The site addressed here on a dUTP diphosphatase from Mycoplasmoides posed a problem of mixed chemistry. Its helices and an adjoining loop placed leucine, isoleucine and tyrosine among serine, glutamine and lysine, so a nanobody had to cover oily patches while accommodating their polar neighbours. Every structure and binding effect described here was predicted by computation, and none was measured.

Target sequence: MSKIITWDLSPLLIEQSKLDLYIHTKKNTNYQITWHQRLVALFVELNELANETKCFKYWSNNKKIDLTKVLEEYIDSLHFCLSLILYYQLPSQISFQLVEKLDDSQLSEKFLELNLSLQKTTCATTFNSWLQKFLELSYQLGFDQKKVFDKYYEKCQINFSRQDNNY

Starting nanobody sequence: EVQLVESGGGLVQPGGSLRLSCAASDYISNVISTGWYRQAPGKGREFVAAILGTGTTLYADSVKGRFTISRDNSKNTVYLQMNSLRAEDTAVYYCAASVLDGTFRQYWGQGTQVTVSS

Here is the predicted structure of the unmutated complex.
């Protein structure tokens, strides 16, 4: 089972560029100054996502998974992914394998892989390869394109409002 | 390839006004934003103002109320009206446009000098 799917990130990247410009304006900064901070933030958000899936909690008999929070953390990671796409000037269309939802053990291995490979991203090409695996993760968590894009817009408006209020 | 050309710089007394222009050599489709940045000697390049494709404007705190950015789409030109100029506004002013057309790109002009001196 191997099907290639393509997402056109153009509408998300347009919104992300506007948000980034707004933040850069308010904080007097830019992509070149903050590249490493964005990468650190992506590491943090990726692991907050893993935490909300509770996939690694083999010792727990009563896991309660809040899919709304899982999606929110995925979108928090996605925000930094989109920012890095803008920084690296990567193509707005990206292709990756359409994959099935993972169980906890498989998902734990996926997060380990994502963490190890993110550490090794040093250029646009290596980040693009990592990004393909991160987008596969959407489907492995049970989120399709529409759910991800809709949630991104919702979260983008909240983030923009917080910057207006000097949050 | 699109070129941005700034004009309108010069020498002005404190309290004076200048209007900068940023003209594109060709029509630019899919523009997200066009903006102005400045760089004083020995300092980094700092944001001044931007106008989004939607018409929304953004300003650095240091220029709010004194500078106004506007766009004339018929001339492919963005303007920066600078009023109540101060010595600290002295810098080379650069125009930049951010575009998404398959990839994200920024186009930069070569700069125009603004000097505020009595």
């Amino acid at each position: 089972m191997s099907k290639i799917i393509t997402w056109d990130l153009s509408p998300l990247l347009i919104e992300q560029s506007k948000l980034d410009l707004y933040i850069h304006t308010k904080k007097n900064t830019n992509y070149q100054i903050t590249w490493h901070q964005r990468l650190v933030a992506l590491f943090v958000e990726l692991n907050e996502l893993a935490n909300e899936t509770k996939c690694f909690k083999y010792w727990s008999n009563n896991k309660k998974i809040d899919l709304t929070k899982v999606l929110e953390e995925y979108i928090d990671s996605l925000h930094f992914c989109l920012s890095l796409i803008l920084y690296y000037q990567l193509p707005s269309q990206i292709s990756f394998q359409l994959v099935e939802k993972l169980d906890d053990s498989q998902l734990s291995e996926k997060f380990l892989e994502l963490n190890l490979s993110l550490q090794k991203t040093t250029c646009a090409t290596t980040f693009n390869s990592w990004l393909q695996k991160f987008l596969e993760l959407s489907y492995q968590l049970g989120f399709d394109q529409k759910k991800v894009f809709d949630k991104y817009y919702e979260k983008c408006q909240i983030n923009f409002s917080r910057q207006d209020n000097n949050y | 390839e699109v070129q941005l050309v700034e004009s309108g710089g010069g020498l002005v007394q404190p309290g004076g006004s200048l209007r900068l222009s940023c003209a594109a050599s060709d029509y630019i489709s899919n523009v997200i934003s066009t903006g102005w940045y400045r760089q004083a000697p020995g300092k980094g390049r700092e944001f001044v103002a931007a106008i989004l494709g939607t018409g929304t404007t953004l300003y650095a705190d240091s220029v709010k109320g004194r500078f106004t950015i506007s766009r004339d789409n018929s001339k492919n030109t963005v303007y920066l009206q600078m009023n109540s100029l101060r010595a600290e506004d002295t810098a080379v002013y650069y125009c930049a446009a951010s575009v998404l057309d398959g990839t994200f790109r920024q186009y930069w002009g070569q700069g125009t000098q603004v000097t505020v001196s009595s």

Residues were numbered sequentially along each chain, without an antibody numbering scheme. All swaps were made in the nanobody, each on the best design so far, called the working design.

The first design had tyrosine in place of Phe104, a CDR3 residue that rested against the target's Leu86. What this swap did to predicted binding was weaken it greatly. The variant had no reliable docked position. Its added hydroxyl may have been hard to accommodate in this version of the loop, but no contacts were available to show a cause.

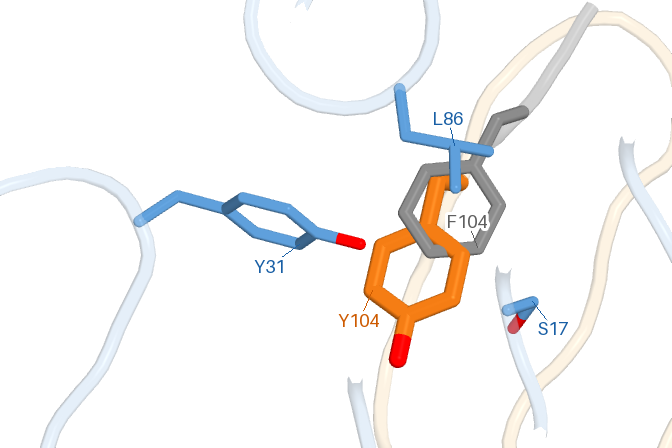
Tyrosine in place of Phe104 near target Ser17, Tyr31 and Leu86, with the old side chain gray, the new one orange and target residues blue. In every panel, a dashed line is a polar contact in that particular model; only those that persist from model to model count as bonds in the text.

Lysine was then tried in place of Leu100, which lay in CDR3 against the target's Ser10 and Ile14. With the working design as the baseline, the swap sharply lowered predicted affinity. No dependable complex emerged, plausibly because a flexible, charged side chain was a poor substitute for leucine against the hydrocarbon of Ile14.

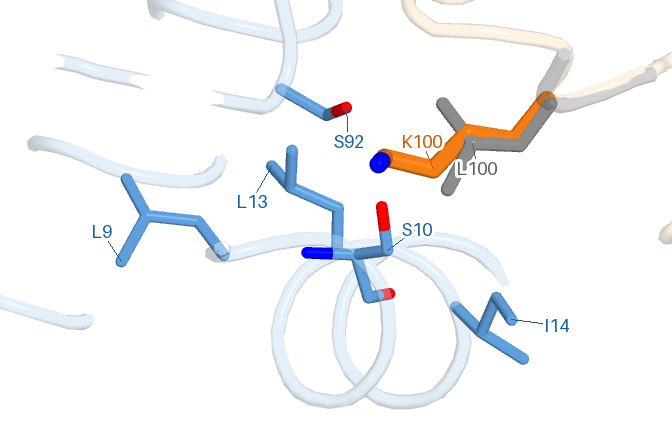
Lysine in place of Leu100, laid onto the earlier design's pose, with target Leu9, Ser10, Leu13, Ile14 and Ser92.

Another design combined valine in place of Thr103 with glutamate in place of Gln106, both in CDR3. The threonine had only grazed the target's Gln89, Leu90 and Pro91, and the glutamine had made no lasting contact. In this variant, modelled recognition of the target was improved over the working design. Val103 packed against Gln89, and Glu106 brushed the same residue. Exchanging a hydroxyl for a methyl may have suited the methylenes of Gln89, although the gain could not be assigned to either swap alone. Both were carried forward.

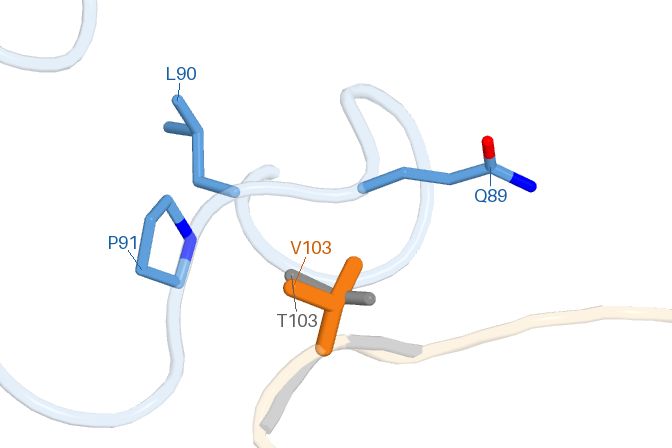
Valine in place of Thr103, with target Gln89, Leu90 and Pro91.

Next came leucine in place of Phe104, whose ring still met the target's Leu86. This variant's predicted binding fell far short of the working design's. It could not be placed on the target with confidence, suggesting that hydrophobicity was insufficient here without the reach or flat face of a ring.

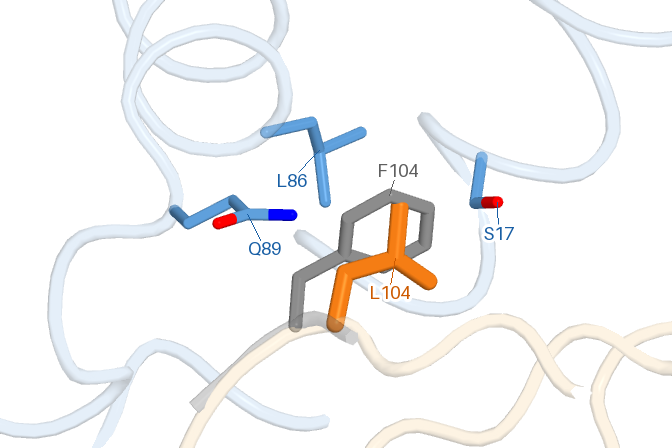
Leucine in place of Phe104, with target Ser17, Leu86 and Gln89.

Threonine was put in place of Leu100, which in the working design contacted the target's Leu13 as well as Ser10 and Ile14. There was reason to expect that this made binding much weaker. The binding mode became uncertain, probably because the shorter, partly polar threonine could not cover the same aliphatic patch.

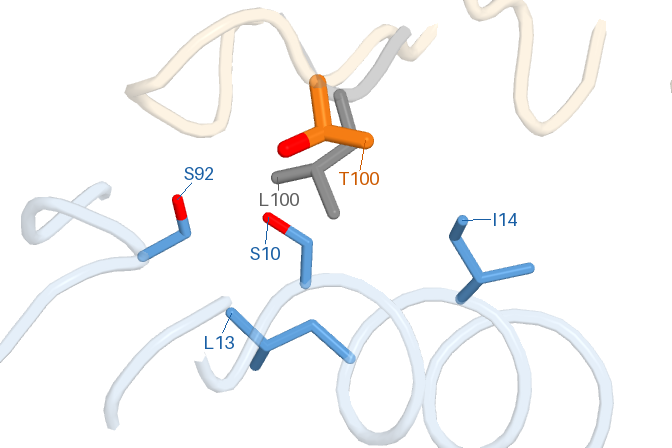
Threonine in place of Leu100, with target Ser10, Leu13, Ile14 and Ser92.

Arginine in place of Leu100 was paired with threonine in place of Phe104, altering the side chains that met the target's Ser10, Leu13 and Ile14, and its Leu86, respectively. The pair's computed effect was to weaken binding severely. No credible arrangement of the two proteins was found. Both swaps brought polar groups to hydrophobic contacts, and either could have been responsible.

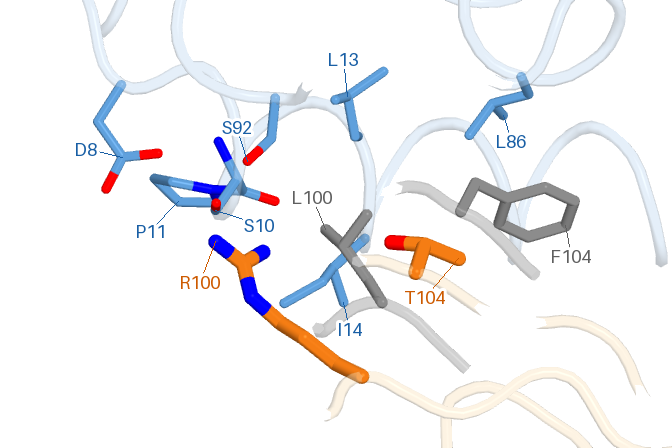
Arginine in place of Leu100 and threonine in place of Phe104, laid onto the earlier design's pose, with target Asp8, Ser10, Pro11, Leu13, Ile14, Leu86 and Ser92.

The following design had threonine in place of Val103 and tyrosine in place of Phe104, where the old residues packed against the target's Gln89 and Leu86, respectively. Relative to the working design, these swaps kept predicted affinity at about baseline. Thr103 only skimmed target residues Gln89, Leu90 and Pro91, Tyr104 retained the Leu86 contact, and the nanobody's framework Phe47 gained one with the target's Leu21. This variant differed from the first design only by Glu106, so tolerance of tyrosine apparently depended on the rest of the loop. Neither swap was kept.

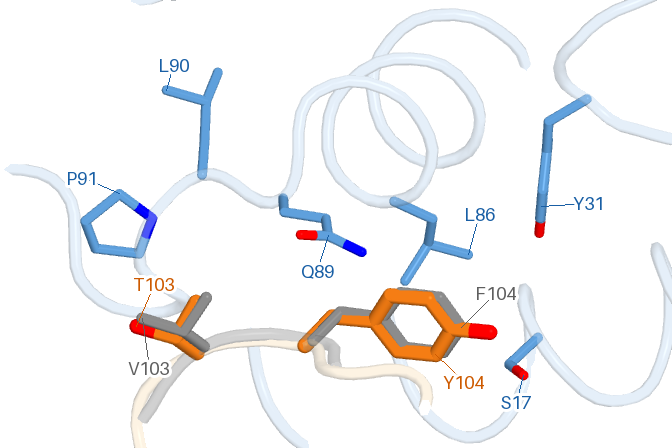
Threonine in place of Val103 and tyrosine in place of Phe104, with target Ser17, Tyr31, Leu86, Gln89, Leu90 and Pro91.

Serine in place of Leu58 was tested alongside aspartate in place of Gly102. The leucine, in CDR2, had packed against the target's Leu21 and Tyr22, while the glycine, in CDR3, had hydrogen-bonded through its backbone to the target's Ser92. In this variant, predicted recognition was far poorer than in the working design. The model offered no trustworthy complex. Serine may have left the hydrophobic pair uncovered, or aspartate may have disturbed the backbone's approach to Ser92, but the two effects were not separated.

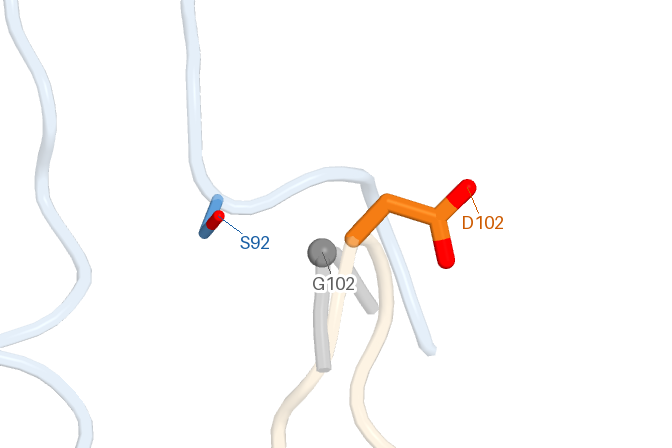
Aspartate in place of Gly102, with target Ser92.

One design joined aspartate in place of Leu52 to methionine in place of Phe104. Leu52, in CDR2, had been in marginal contact with the target's Lys18 and Leu21, and Phe104 had packed against its Leu86. The variant's computed binding underperformed the working design's by a wide margin. Yet Asp52 packed against Lys18 and formed a salt bridge with it, and Met104 still reached Leu86. Elsewhere, the nanobody's Phe47 gained contact with target Leu21, and its Ile32 lost contact with target Ser17. The cost of stripping water from a carboxylate, or the loss of the aromatic ring, may have outweighed the new ion pair.

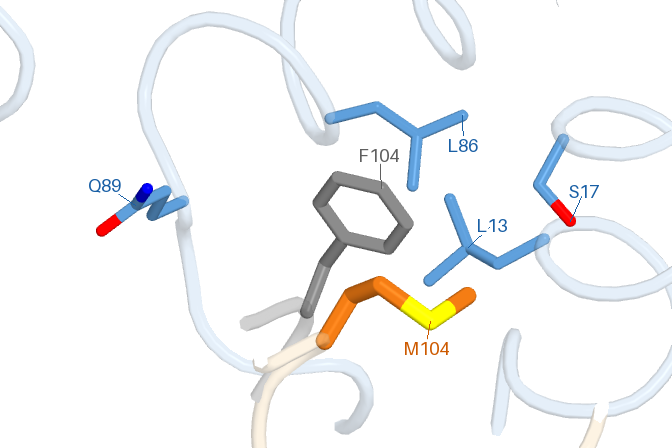
Methionine in place of Phe104, with target Leu13, Ser17, Leu86 and Gln89.

In CDR1, glycine in place of Ile32 accompanied aspartate in place of Ser33. The isoleucine had lain against the target's Ile14 and Ser17, and the serine had just reached its Leu21. These swaps were expected to make binding much weaker. No well-defined docking remained. Glycine removed a packing side chain and aspartate introduced charge near a leucine, so both were plausible causes.

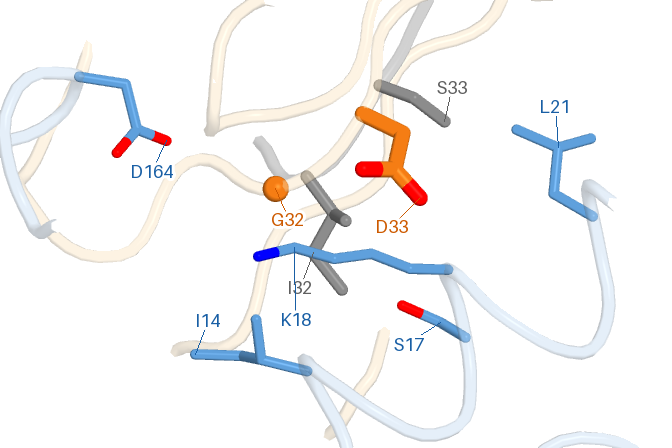
Glycine in place of Ile32 and aspartate in place of Ser33, with target Ile14, Ser17, Lys18, Leu21 and Asp164.

Histidine in place of Ile32 was a single swap at that same contact with the target's Ile14 and Ser17. What it did to modelled binding was weaken it substantially. The nanobody's placement was again unreliable, which suggested that a flat, polar ring could not stand in for a branched hydrocarbon beside Ile14.

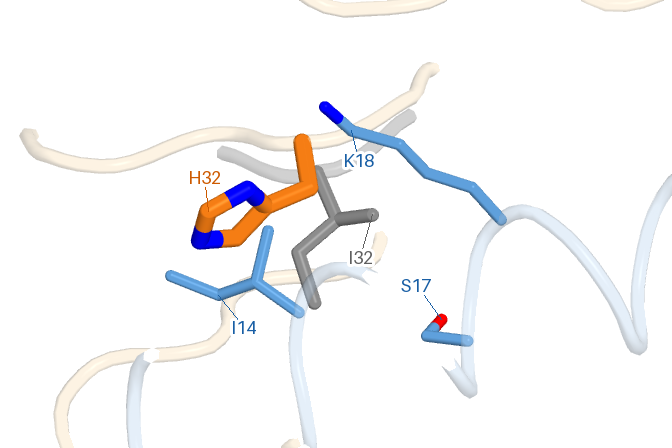
Histidine in place of Ile32, laid onto the earlier design's pose, with target Ile14, Ser17 and Lys18.

Arginine was introduced in place of Gly102, the backbone partner of the target's Ser92. Measured only against the working design's prediction, the swap lowered computed affinity. The hydrogen bonding to Ser92, including the backbone-to-backbone link, persisted, so the contacts did not explain the decline. The loop may have favoured a conformation more easily adopted by glycine.

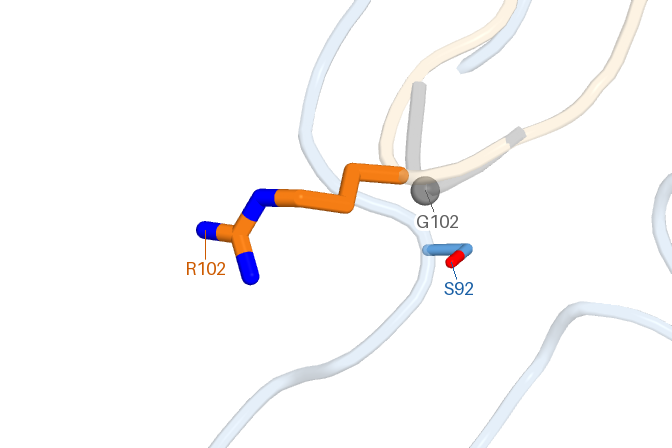
Arginine in place of Gly102, with target Ser92.

A further design had alanine in place of Leu100, at the patch formed by the target's Ser10, Leu13 and Ile14. Here, predicted recognition was much poorer than in the working design. No convincing bound structure resulted. Because alanine added neither charge nor polarity, this result, together with those for lysine and threonine, implied that the position needed leucine's nonpolar bulk.

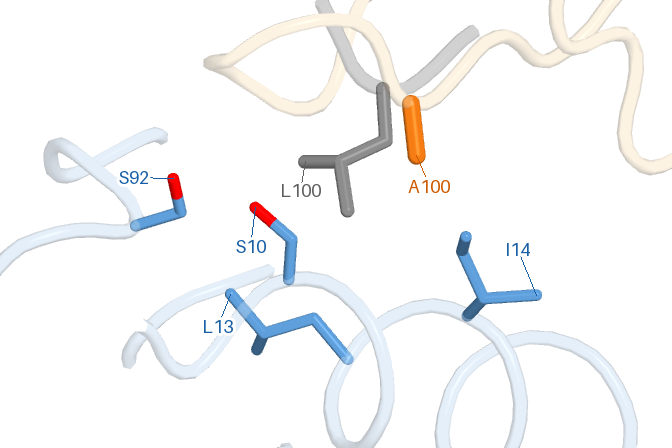
Alanine in place of Leu100, with target Ser10, Leu13, Ile14 and Ser92.

Arginine was placed at CDR1 position 33, in place of the serine that lightly touched the target's Leu21. This variant's modelled binding lagged far behind the working design's. Its position on the target could not be established. A long cation may have been crowded beside Leu21 or repelled by the target's nearby Lys18, showing that a residue with little contact could still be hard to replace.

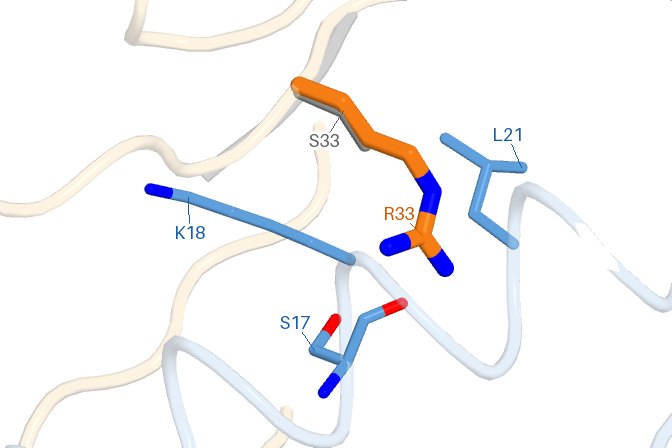
Arginine in place of Ser33, laid onto the earlier design's pose, with target Ser17, Lys18 and Leu21.

Valine was tried in place of Leu52, which only grazed the target's Lys18 and Leu21. There was reason to expect that this swap made binding stronger. Val52 packed against Lys18, perhaps because its compact, branched shape fitted the aliphatic stem of the lysine better. Unlike the earlier aspartate, it brought no charge that needed desolvating. This variant became the working design.

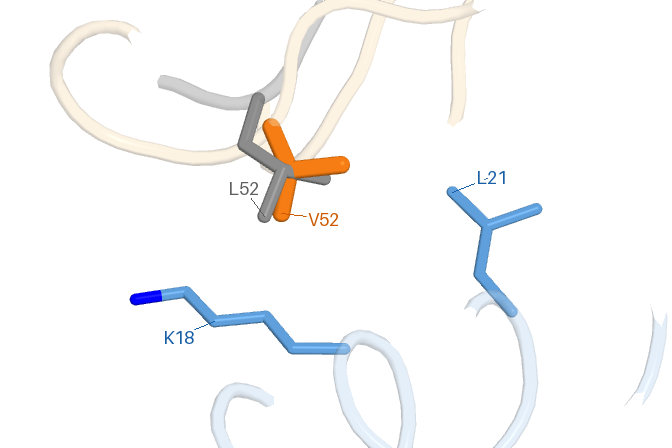
Valine in place of Leu52, with target Lys18 and Leu21.

Arginine in place of Thr56 was then combined with tyrosine in place of Phe104. Thr56, in CDR2, had no persistent contact with the target, whereas Phe104 packed against its Leu86. The predicted effect of these swaps was to strengthen binding. Arg56 likewise made no steady contact, and Tyr104 preserved the packing against Leu86, so the contacts left the gain unexplained and neither swap could be credited individually. Both were retained.

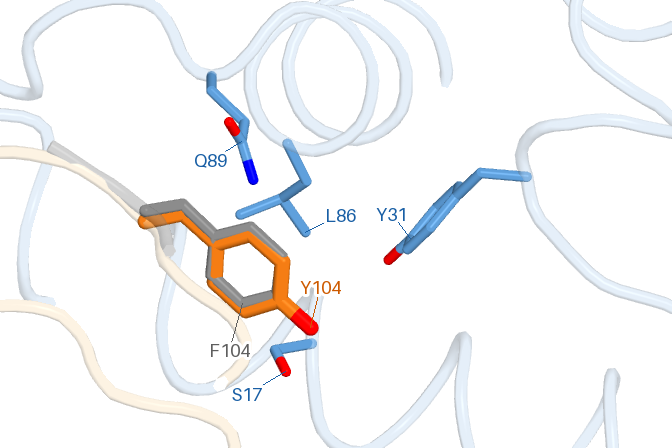
Tyrosine in place of Phe104, with target Ser17, Tyr31, Leu86 and Gln89.

That design was the best overall. It differed from the start by Val52, Arg56, Val103, Tyr104 and Glu106, had a confidently modelled interface, and was predicted to bind far better than the starting nanobody.

Final nanobody sequence: EVQLVESGGGLVQPGGSLRLSCAASDYISNVISTGWYRQAPGKGREFVAAIVGTGRTLYADSVKGRFTISRDNSKNTVYLQMNSLRAEDTAVYYCAASVLDGVYREYWGQGTQVTVSS

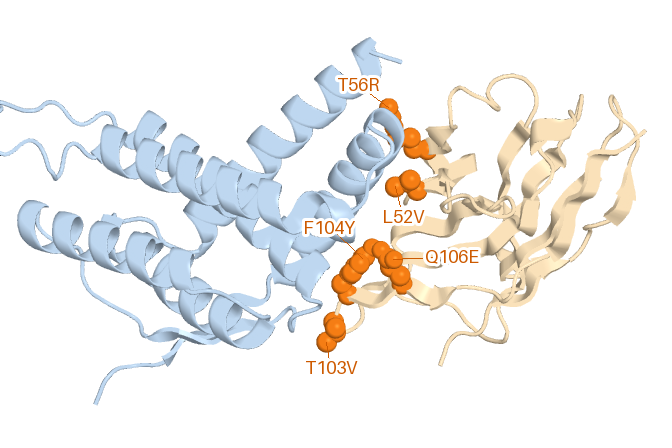
The whole final complex, with the target pale blue, the nanobody pale orange and the side chains that differ from the start shown as orange spheres.

For this target, the predictions favoured a largely nonpolar binding surface joined to backbone hydrogen bonding at the target's Ser92, best supplied by glycine at nanobody position 102. Branched hydrocarbons suited the helical face, with the nanobody's Leu100 against Ser10 and Ile14, its Ile32 against Ile14, Ser17 and Lys18, and its compact Val52 against Lys18. The nanobody's Leu58 covered target Leu21 and Tyr22, and its Phe47 met target Thr25, although neither was tested alone. Position 104 did best with an aromatic ring against the target's Leu86, with tyrosine acceptable only in designs that also carried Glu106. Valine at 103 packed against the target's Gln89, and a small serine remained the preferred residue at 33.

The predictions argued against shortening or charging the side chain at 100, making position 32 polar, removing the ring at 104, and putting arginine at 33 or 102. The charged residues that were retained, at 56 and 106, had little or no contact with the target, and a salt bridge to its Lys18 was not enough to preserve predicted binding in a design that had also given up its aromatic contact with Leu86.